Researcher: The target is an ASCH domain-containing protein from Vagococcus.

Target sequence: MIIQFGGTHEEQTELANLVKIGEKTATSSLVEIQQEEDLTQIGDIWEIHDGKNHFICFVEVENVVFKKFSEVDEEFALLEGDGSLKNWTQIHHSYYSFLLEKIGKQLSSETFLECVYFKKTDKKG

Starting nanobody, numbered sequentially along the chain: QLQLVESGGGLVQAGGSMRLSCAASRNIELFPVGWHRQAPGKQRELVAKIWFDSTDYADSVKGRFTISRDNTKNTVYLQMNSLKVEDTAVYYCAAQLPGPQRLYWGQGTQVTVSS

Folding the sequences together gives this model.
């Protein structure tokens, strides 16, 4: 399973490097836009690529927790690589609101996120 | 799982045109979708990307290639005009799941441009 975090090539490269140096060990996603087959499993091995599709490293999923948008805290925001809960909230409120509006929905404090925790591994997927 | 099927490849003379299609097994309106290509002996490279109304192109194809989508058919297109021999490659469609940002790849379609 190949993963490229972020939208732009520059963002994908930046976020992949944060994973490589151990500063990014979590990611979040909207449950509402996923199908059951899209959900992450503990023990999944992800192949992290940069914005030029170069291999960077493998990570293993250690935990999956479903949180409401309002339940995200500073600890998770730091693990996702956003530097603060304020910055995390601003980025993700904008991004998730945009996606939900495209399907006729609104982001709320009760909106569920899939919060995935991972670490670098020598295991190959 | 999300399945992507490319079609429309084949043999075309230099200066000609060709349209590739990428049909998805489900709605991909929310997904960033890209066309990539891999020429013999080269690494796979992004050619064009579409996400909602935003498009982006590799410098080598700007002005010649156009990416578009029809969400009612779950299909993304690559219109290739003014084809050059160096455009010869296997063309792959890729869709990025917005959640864990997992990439789904098609099997590829061969495009061969003859002089």
């Amino acid at each position: 399973m190949i993963i490229q975090f972020g939208g732009t090539h520059e963002e994908q490269t930046e976020l992949a490097n944060l994973v490589k140096i151990g500063e990014k060990t979590a990611t979040s996603s909207l449950v509402e836009i996923q199908q059951e087959e899209d959900l992450t499993q503990i023990g999944d091995i992800w192949e992290i690529h940069d914005g030029k599709n170069h291999f960077i490293c493998f990570v293993e999923v250690e935990n999956v927790v479903f949180k409401k948008f309002s339940e995200v805290d500073e600890e998770f925001a730091l693990l996702e690589g956003d530097g603060s809960l304020k910055n995390w909230t601003q980025i993700h409120h904008s991004y998730y609101s945009f996606l939900l509006e495209k399907i006729g929905k609104q982001l709320s404090s009760e909106t569920f996120l899939e919060c995935v925790y991972f670490k670098k591994t020598d295991k190959k997927g | 799982q999300l399945q992507l099927v490319e079609s429309g490849g084949g043999l075309v003379q230099a200066g000609g045109s060709m349209r590739l299609s990428c049909a998805a097994s489900r709605n991909i309106e929310l997904f960033p979708v890209g066309w990539h290509r891999q020429a013999p002996g080269k690494q796979r490279e992004l050619v064009a990307k579409i996400w909602f109304d935003s498009t982006d192109y590799a410098d080598s194809v700007k002005g010649r290639f156009t990416i578009s989508r029809d969400n009612t058919k779950n299909t993304v297109y690559l219109q290739m005009n003014s084809l050059k021999v160096e455009d010869t490659a296997v063309y792959y469609c890729a869709a990025q799941l917005p959640g864990p940002q997992r990439l789904y790849w098609g099997q590829g379609t061969q495009v061969t441009v003859s002089s």

Modeller: All structures and binding effects discussed here are computed predictions, not experimental measurements.

Researcher: What does R26H, in the binder's CDR1, do in the first round?

Modeller: It ranks worse than the starting sequence. Arginine forms salt bridges with target E37 and D38 and a hydrogen bond to Q35. Histidine still rests against Q35 but loses those bonds, probably because it is shorter and mostly uncharged.

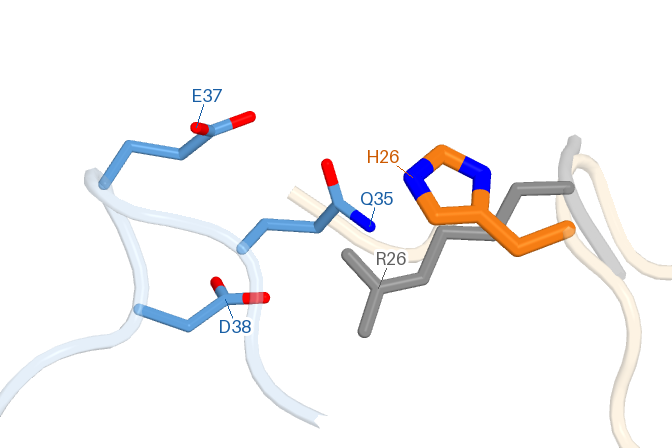
R26H near target Q35, E37 and D38, with the old side chain gray, the new one orange and target residues blue. Dashes in these pictures mark polar contacts in a single prediction; only those that persist from model to model count as bonds in the text.

Researcher: What about P98G with P100A, both in CDR3?

Modeller: The ranking is essentially unchanged, so the parent sequence stays. Glycine gives up proline's contact with target I33, while A100 settles against target W46, which P100 only grazes. Binder Q101 also loses its packing against target G6.

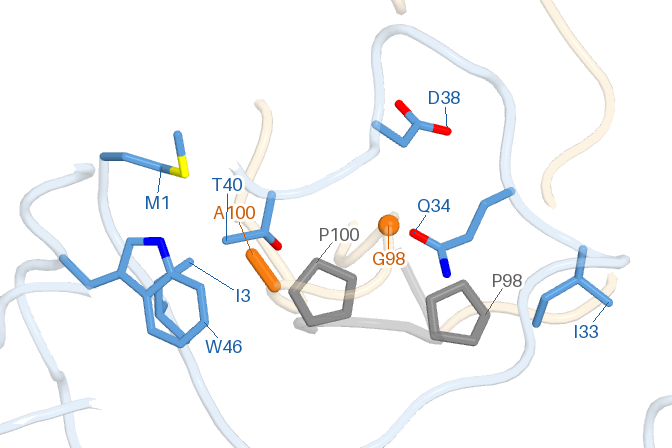
P98G and P100A with target M1, I3, I33, Q34, D38, T40 and W46.

Researcher: And P98G alone?

Modeller: It also ranks level with the parent and is not kept. Position 98 again leaves target I33, and other contacts rearrange: binder K49 gains a hydrogen bond to target Q12, for example, while binder L97 leaves target D38. The gains and losses may cancel.

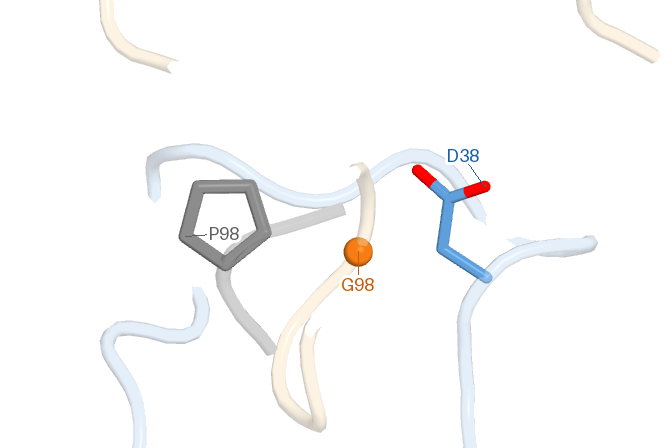
P98G near target D38, with the old binder laid onto the new pose.

Researcher: How does F52E in CDR2 fare alongside R102Y in CDR3?

Modeller: That pair ranks far worse. In the parent, binder F52 lies against target F98, L99 and K102, and binder R102 against target M1 and I3. The variant cannot be placed reliably, so its contacts are unknown. A carboxylate on a largely hydrophobic patch is plausibly costly, but either mutation could be responsible.

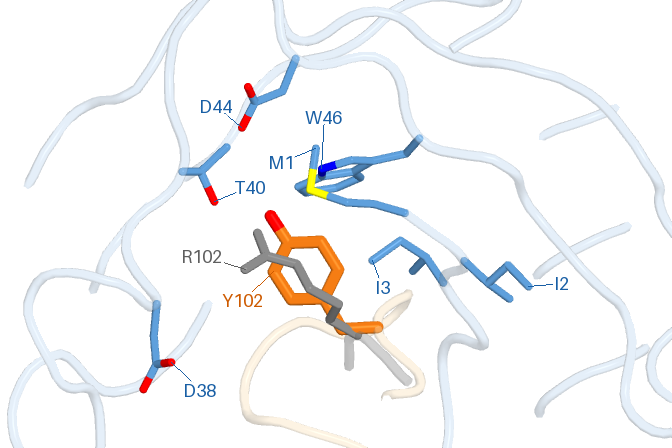
R102Y laid onto the earlier pose, near target M1, I2, I3, D38, T40, D44 and W46.

Researcher: What comes of L97F and Q101N in CDR3?

Modeller: Together they rank better and give the new parent sequence. Where leucine meets only target D38, phenylalanine spans I33, Q34 and D38. Asparagine loses glutamine's hydrogen bonds to the backbone of target F5 and G6, but keeps the backbone pairing with Q4 and the packing against Q4 and F5. Binder P98 also gains target L99, and binder Y104 gains M1. The ring's wider coverage may help, though neither mutation is tested alone.

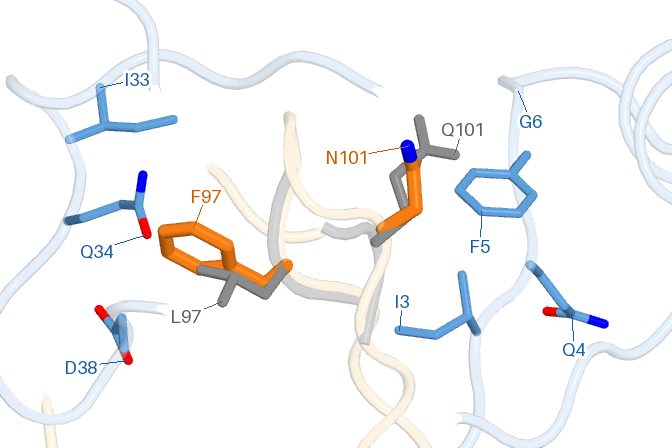
L97F and Q101N with target I3, Q4, F5, G6, I33, Q34 and D38.

Researcher: Staying at that position, what does N101I do?

Modeller: It ranks worse than the new parent. Isoleucine touches target G6, but the backbone pairing with Q4 and the packing against Q4 and F5 disappear. Glutamine and asparagine both support that pairing, so a nonpolar side chain branched close to the backbone may sit poorly beside this target strand.

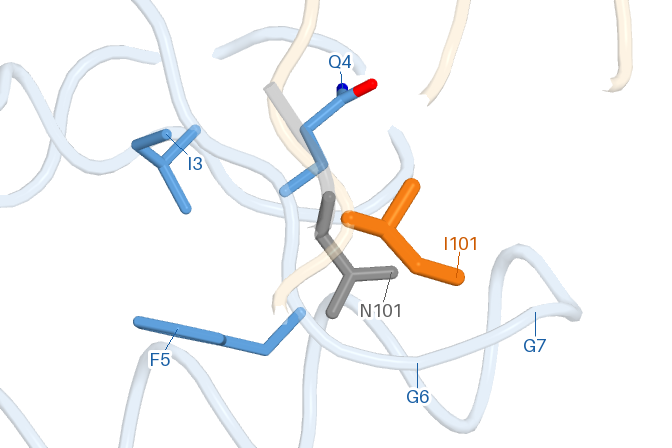
N101I beside target I3, Q4, F5, G6 and G7.

Researcher: And F52L in CDR2?

Modeller: Leucine ranks worse. Phenylalanine covers F98 and K102 on a target helix, whereas leucine reaches only F98, and neighbouring binder W51 loses its own contact with F98. Hydrophobicity alone seems insufficient, and the breadth of the ring probably matters.

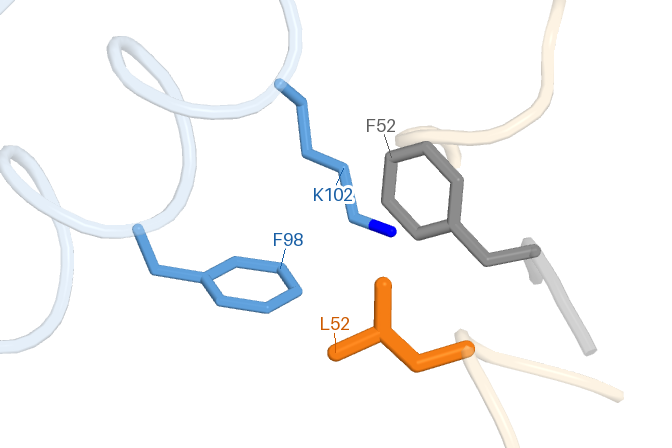
F52L with target F98 and K102.

Researcher: How does the CDR1 mutation R26Q compare?

Modeller: It ranks worse than the parent. Glutamine holds no lasting contact, so the hydrogen bond to target Q35 and the salt bridges to E37 and D38 all go. Taken with histidine, this suggests that the acidic patch favors a long, positive side chain over a merely polar one.

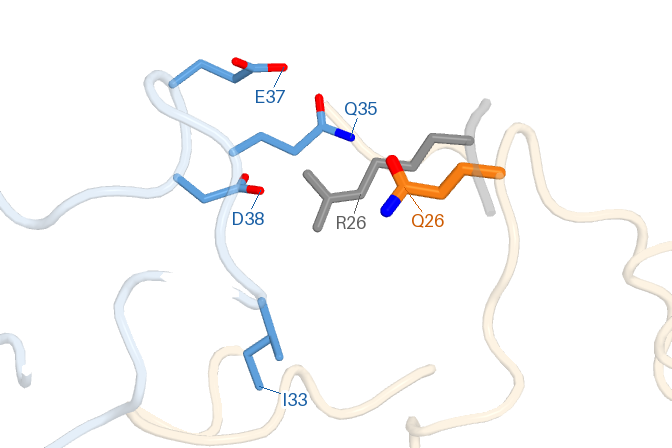
R26Q near target I33, Q35, E37 and D38.

Researcher: What happens with G99P in CDR3?

Modeller: The variant ranks worse. Glycine's backbone hydrogen bond to target Y95 gives way to proline contacts with target S29 and I33. Meanwhile binder F97 loses target I33 and Q34, and binder P98 trades target L99 for Q34. A third consecutive proline may constrain the loop at its neighbours' expense.

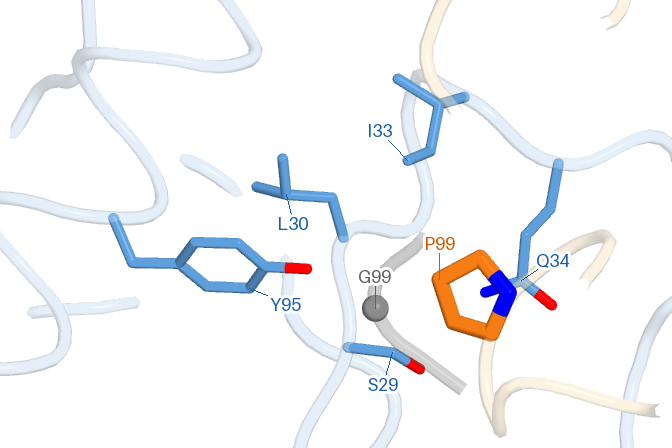
G99P with target S29, L30, I33, Q34 and Y95.

Researcher: This round pairs W51Y in CDR2 with Y104R in CDR3. What is the result?

Modeller: It ranks far worse. The parent sets binder W51 against target Y95 and F98, and binder Y104 against target M1, but no trustworthy arrangement emerges for the variant. Shrinking one aromatic and replacing another with a charge could weaken both hydrophobic contacts, though the two effects cannot be separated.

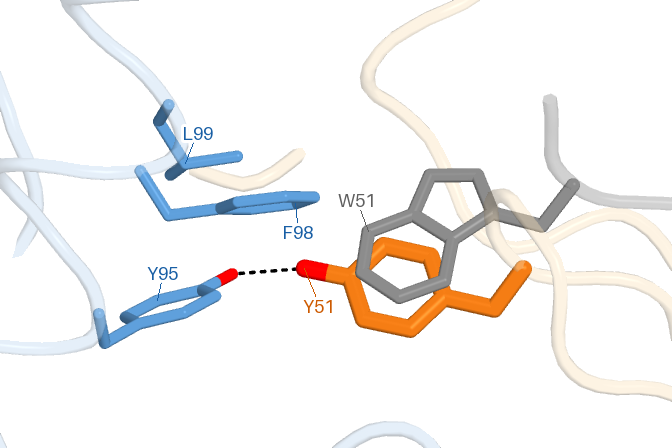
W51Y with target Y95, F98 and L99.

Researcher: Back in CDR3, what about G99A?

Modeller: Alanine ranks better and is carried forward. It contacts target S29 in place of glycine's backbone bond to Y95, and the nanobody shifts on the target. Binder Q1 gains a backbone pairing with target E37 and binder F31 reaches target I33, while binder R26 loses its hydrogen bond to Q35. Proline also reaches S29, so that contact alone is no explanation. A methyl group may fill space without proline's backbone restrictions.

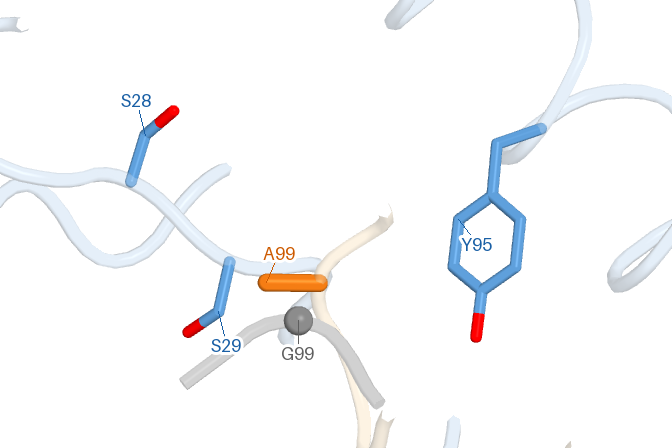
G99A with target S28, S29 and Y95.

Researcher: What does L30F in the binder's CDR1 do to that parent?

Modeller: It ranks far worse. Leucine touches target I33 and I103, whereas phenylalanine touches target K102 and I103 and leaves I33. Binder framework residues Q38 and R44 also lose hydrogen bonds to the target. The larger ring may not fit between the two isoleucines.

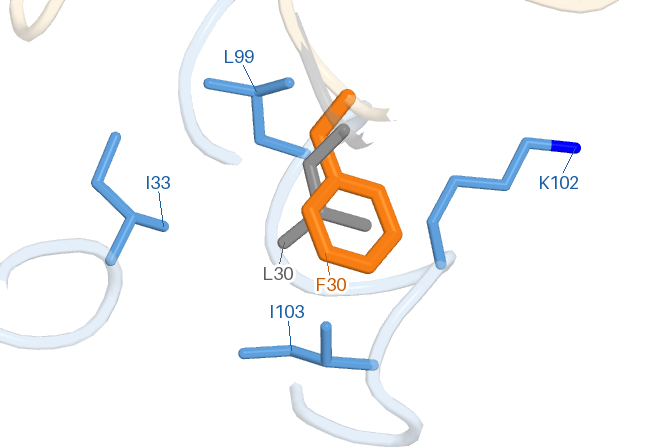
Binder L30F with target I33, L99, K102 and I103.

Researcher: And Q96L with R102K, both in CDR3?

Modeller: This combination ranks better and becomes the parent sequence. Position 96 loses a backbone hydrogen bond to target Y95, and leucine only brushes target Q4 and Q12. Binder R102 contacts target I3, F5 and S29, while the lysine lies along M1 and I3 and bonds to the backbone of D38. The pose moves again, restoring binder F97 to target I33 and Q34, and binder P98 to target L99. The gain could come from either mutation or from their joint effect on the loop.

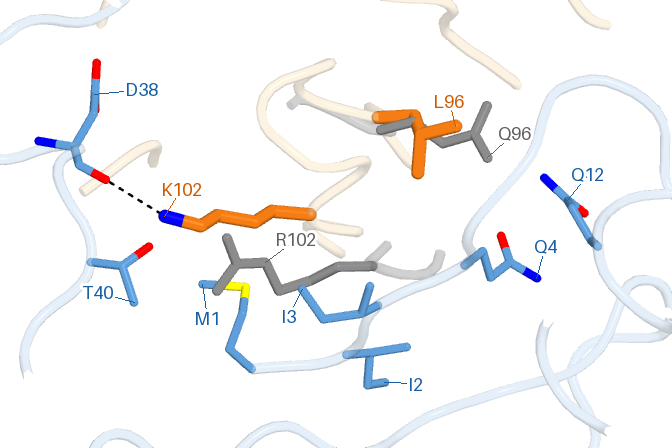
Q96L and R102K near target M1, I2, I3, Q4, Q12, D38 and T40, with the old binder laid onto the new pose.

Researcher: How do R26Y in CDR1 and F52Y in CDR2 do together?

Modeller: They rank far worse. Y52 keeps phenylalanine's contacts with target F98 and K102, but Y26 only skims target D38, losing arginine's salt bridge there and its packing against Q35. The lost charge is the likelier cause, given the other mutations at 26, although a cost from the new hydroxyl at 52 remains possible.

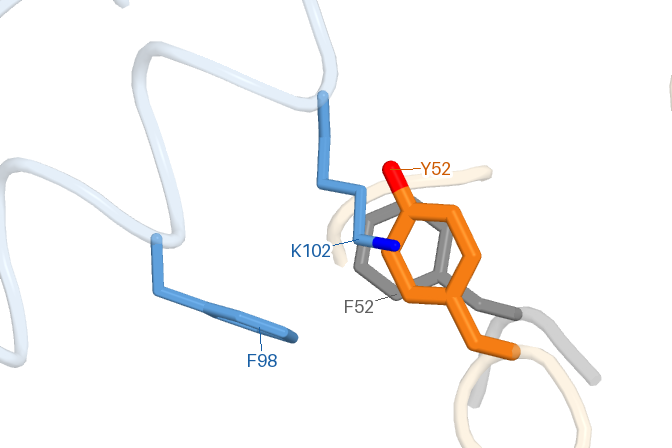
F52Y with target F98 and K102.

Researcher: What does P98G do in the present CDR3?

Modeller: Here it ranks far worse. Proline rests on target L99, while glycine finds no stable partner, and binder F97 loses target I33, Q34 and D38. The same mutation makes little difference in the starting sequence, which has leucine at 97. Proline's rigidity may have become important for positioning the phenylalanine in the altered loop.

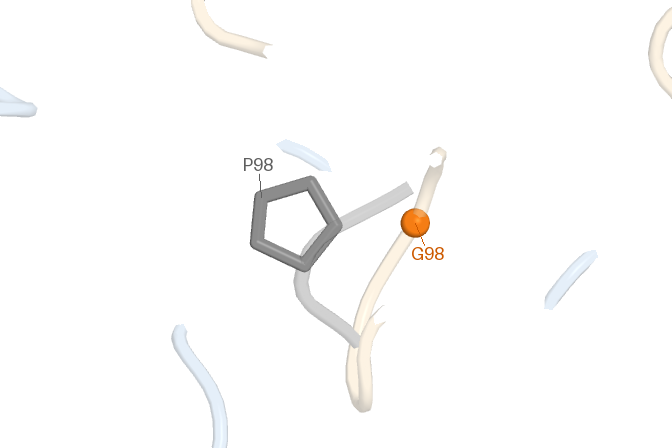
P98G with the old binder laid onto the new pose and no target residue close enough to draw.

Researcher: And binder L30F, in CDR1, on this parent?

Modeller: Once more it ranks far worse. Leucine spans target I33, K102 and I103, and phenylalanine keeps only the latter two. I33 is lost in both backgrounds, which supports the idea that leucine's shape suits bridging these two helical regions.

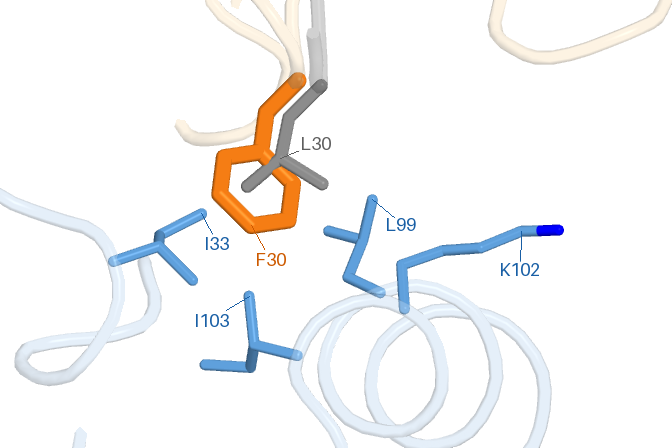
Binder L30F beside target I33, L99, K102 and I103.

Researcher: What about P32D in CDR1?

Modeller: It ranks better and is kept. Neither proline nor aspartate makes a persistent contact with the target, so the contacts do not explain the improvement.

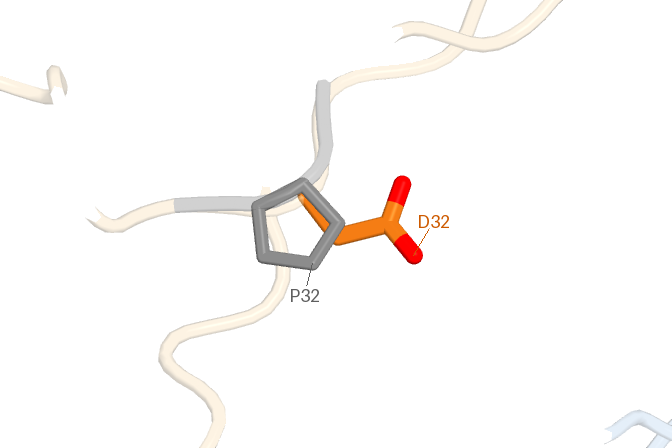
P32D, with no target residue near enough to be shown.

Researcher: Which design is best overall?

Modeller: The one carrying P32D, Q96L, L97F, G99A, Q101N and R102K. It ranks far better than the start, and its interface is predicted with confidence.

Its sequence is: QLQLVESGGGLVQAGGSMRLSCAASRNIELFDVGWHRQAPGKQRELVAKIWFDSTDYADSVKGRFTISRDNTKNTVYLQMNSLKVEDTAVYYCAALFPAPNKLYWGQGTQVTVSS

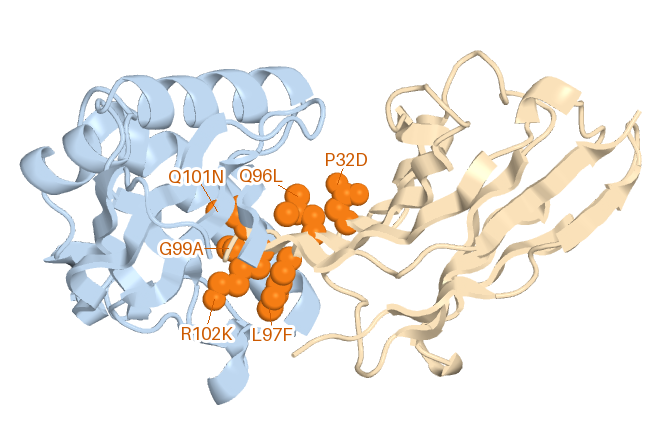
The final complex, with the target pale blue, the binder pale orange and side chains that differ from the start as orange spheres.

Researcher: So what does this target want from a binder?

Modeller: The predictions favor a CDR3 that pairs with the target's first strand, through backbone bonds from binder N101 to target Q4 and from binder L103 to target I2. Alongside, binder K102 lies on target M1 and I3 and bonds to D38 and T40, while binder Y104 covers M1. Earlier in the loop, the favored combination is an aromatic at 97 against target I33, Q34 and D38, proline at 98 against target L99, and a small alanine at 99.

Outside CDR3, they favor arginine at 26 for target D38, leucine at 30 between target I33 and I103, and the aromatics W51 and F52 on the helix bearing target Y95, F98 and K102. Aspartate is preferred to proline at 32, for no evident reason.

The changes to avoid, by these predictions, are removing the charge at 26, enlarging 30 to phenylalanine, shrinking 52 to leucine, and placing proline at 99 or isoleucine at 101. Glycine at 98 is tolerated in the starting loop but strongly disfavored in the remodelled one.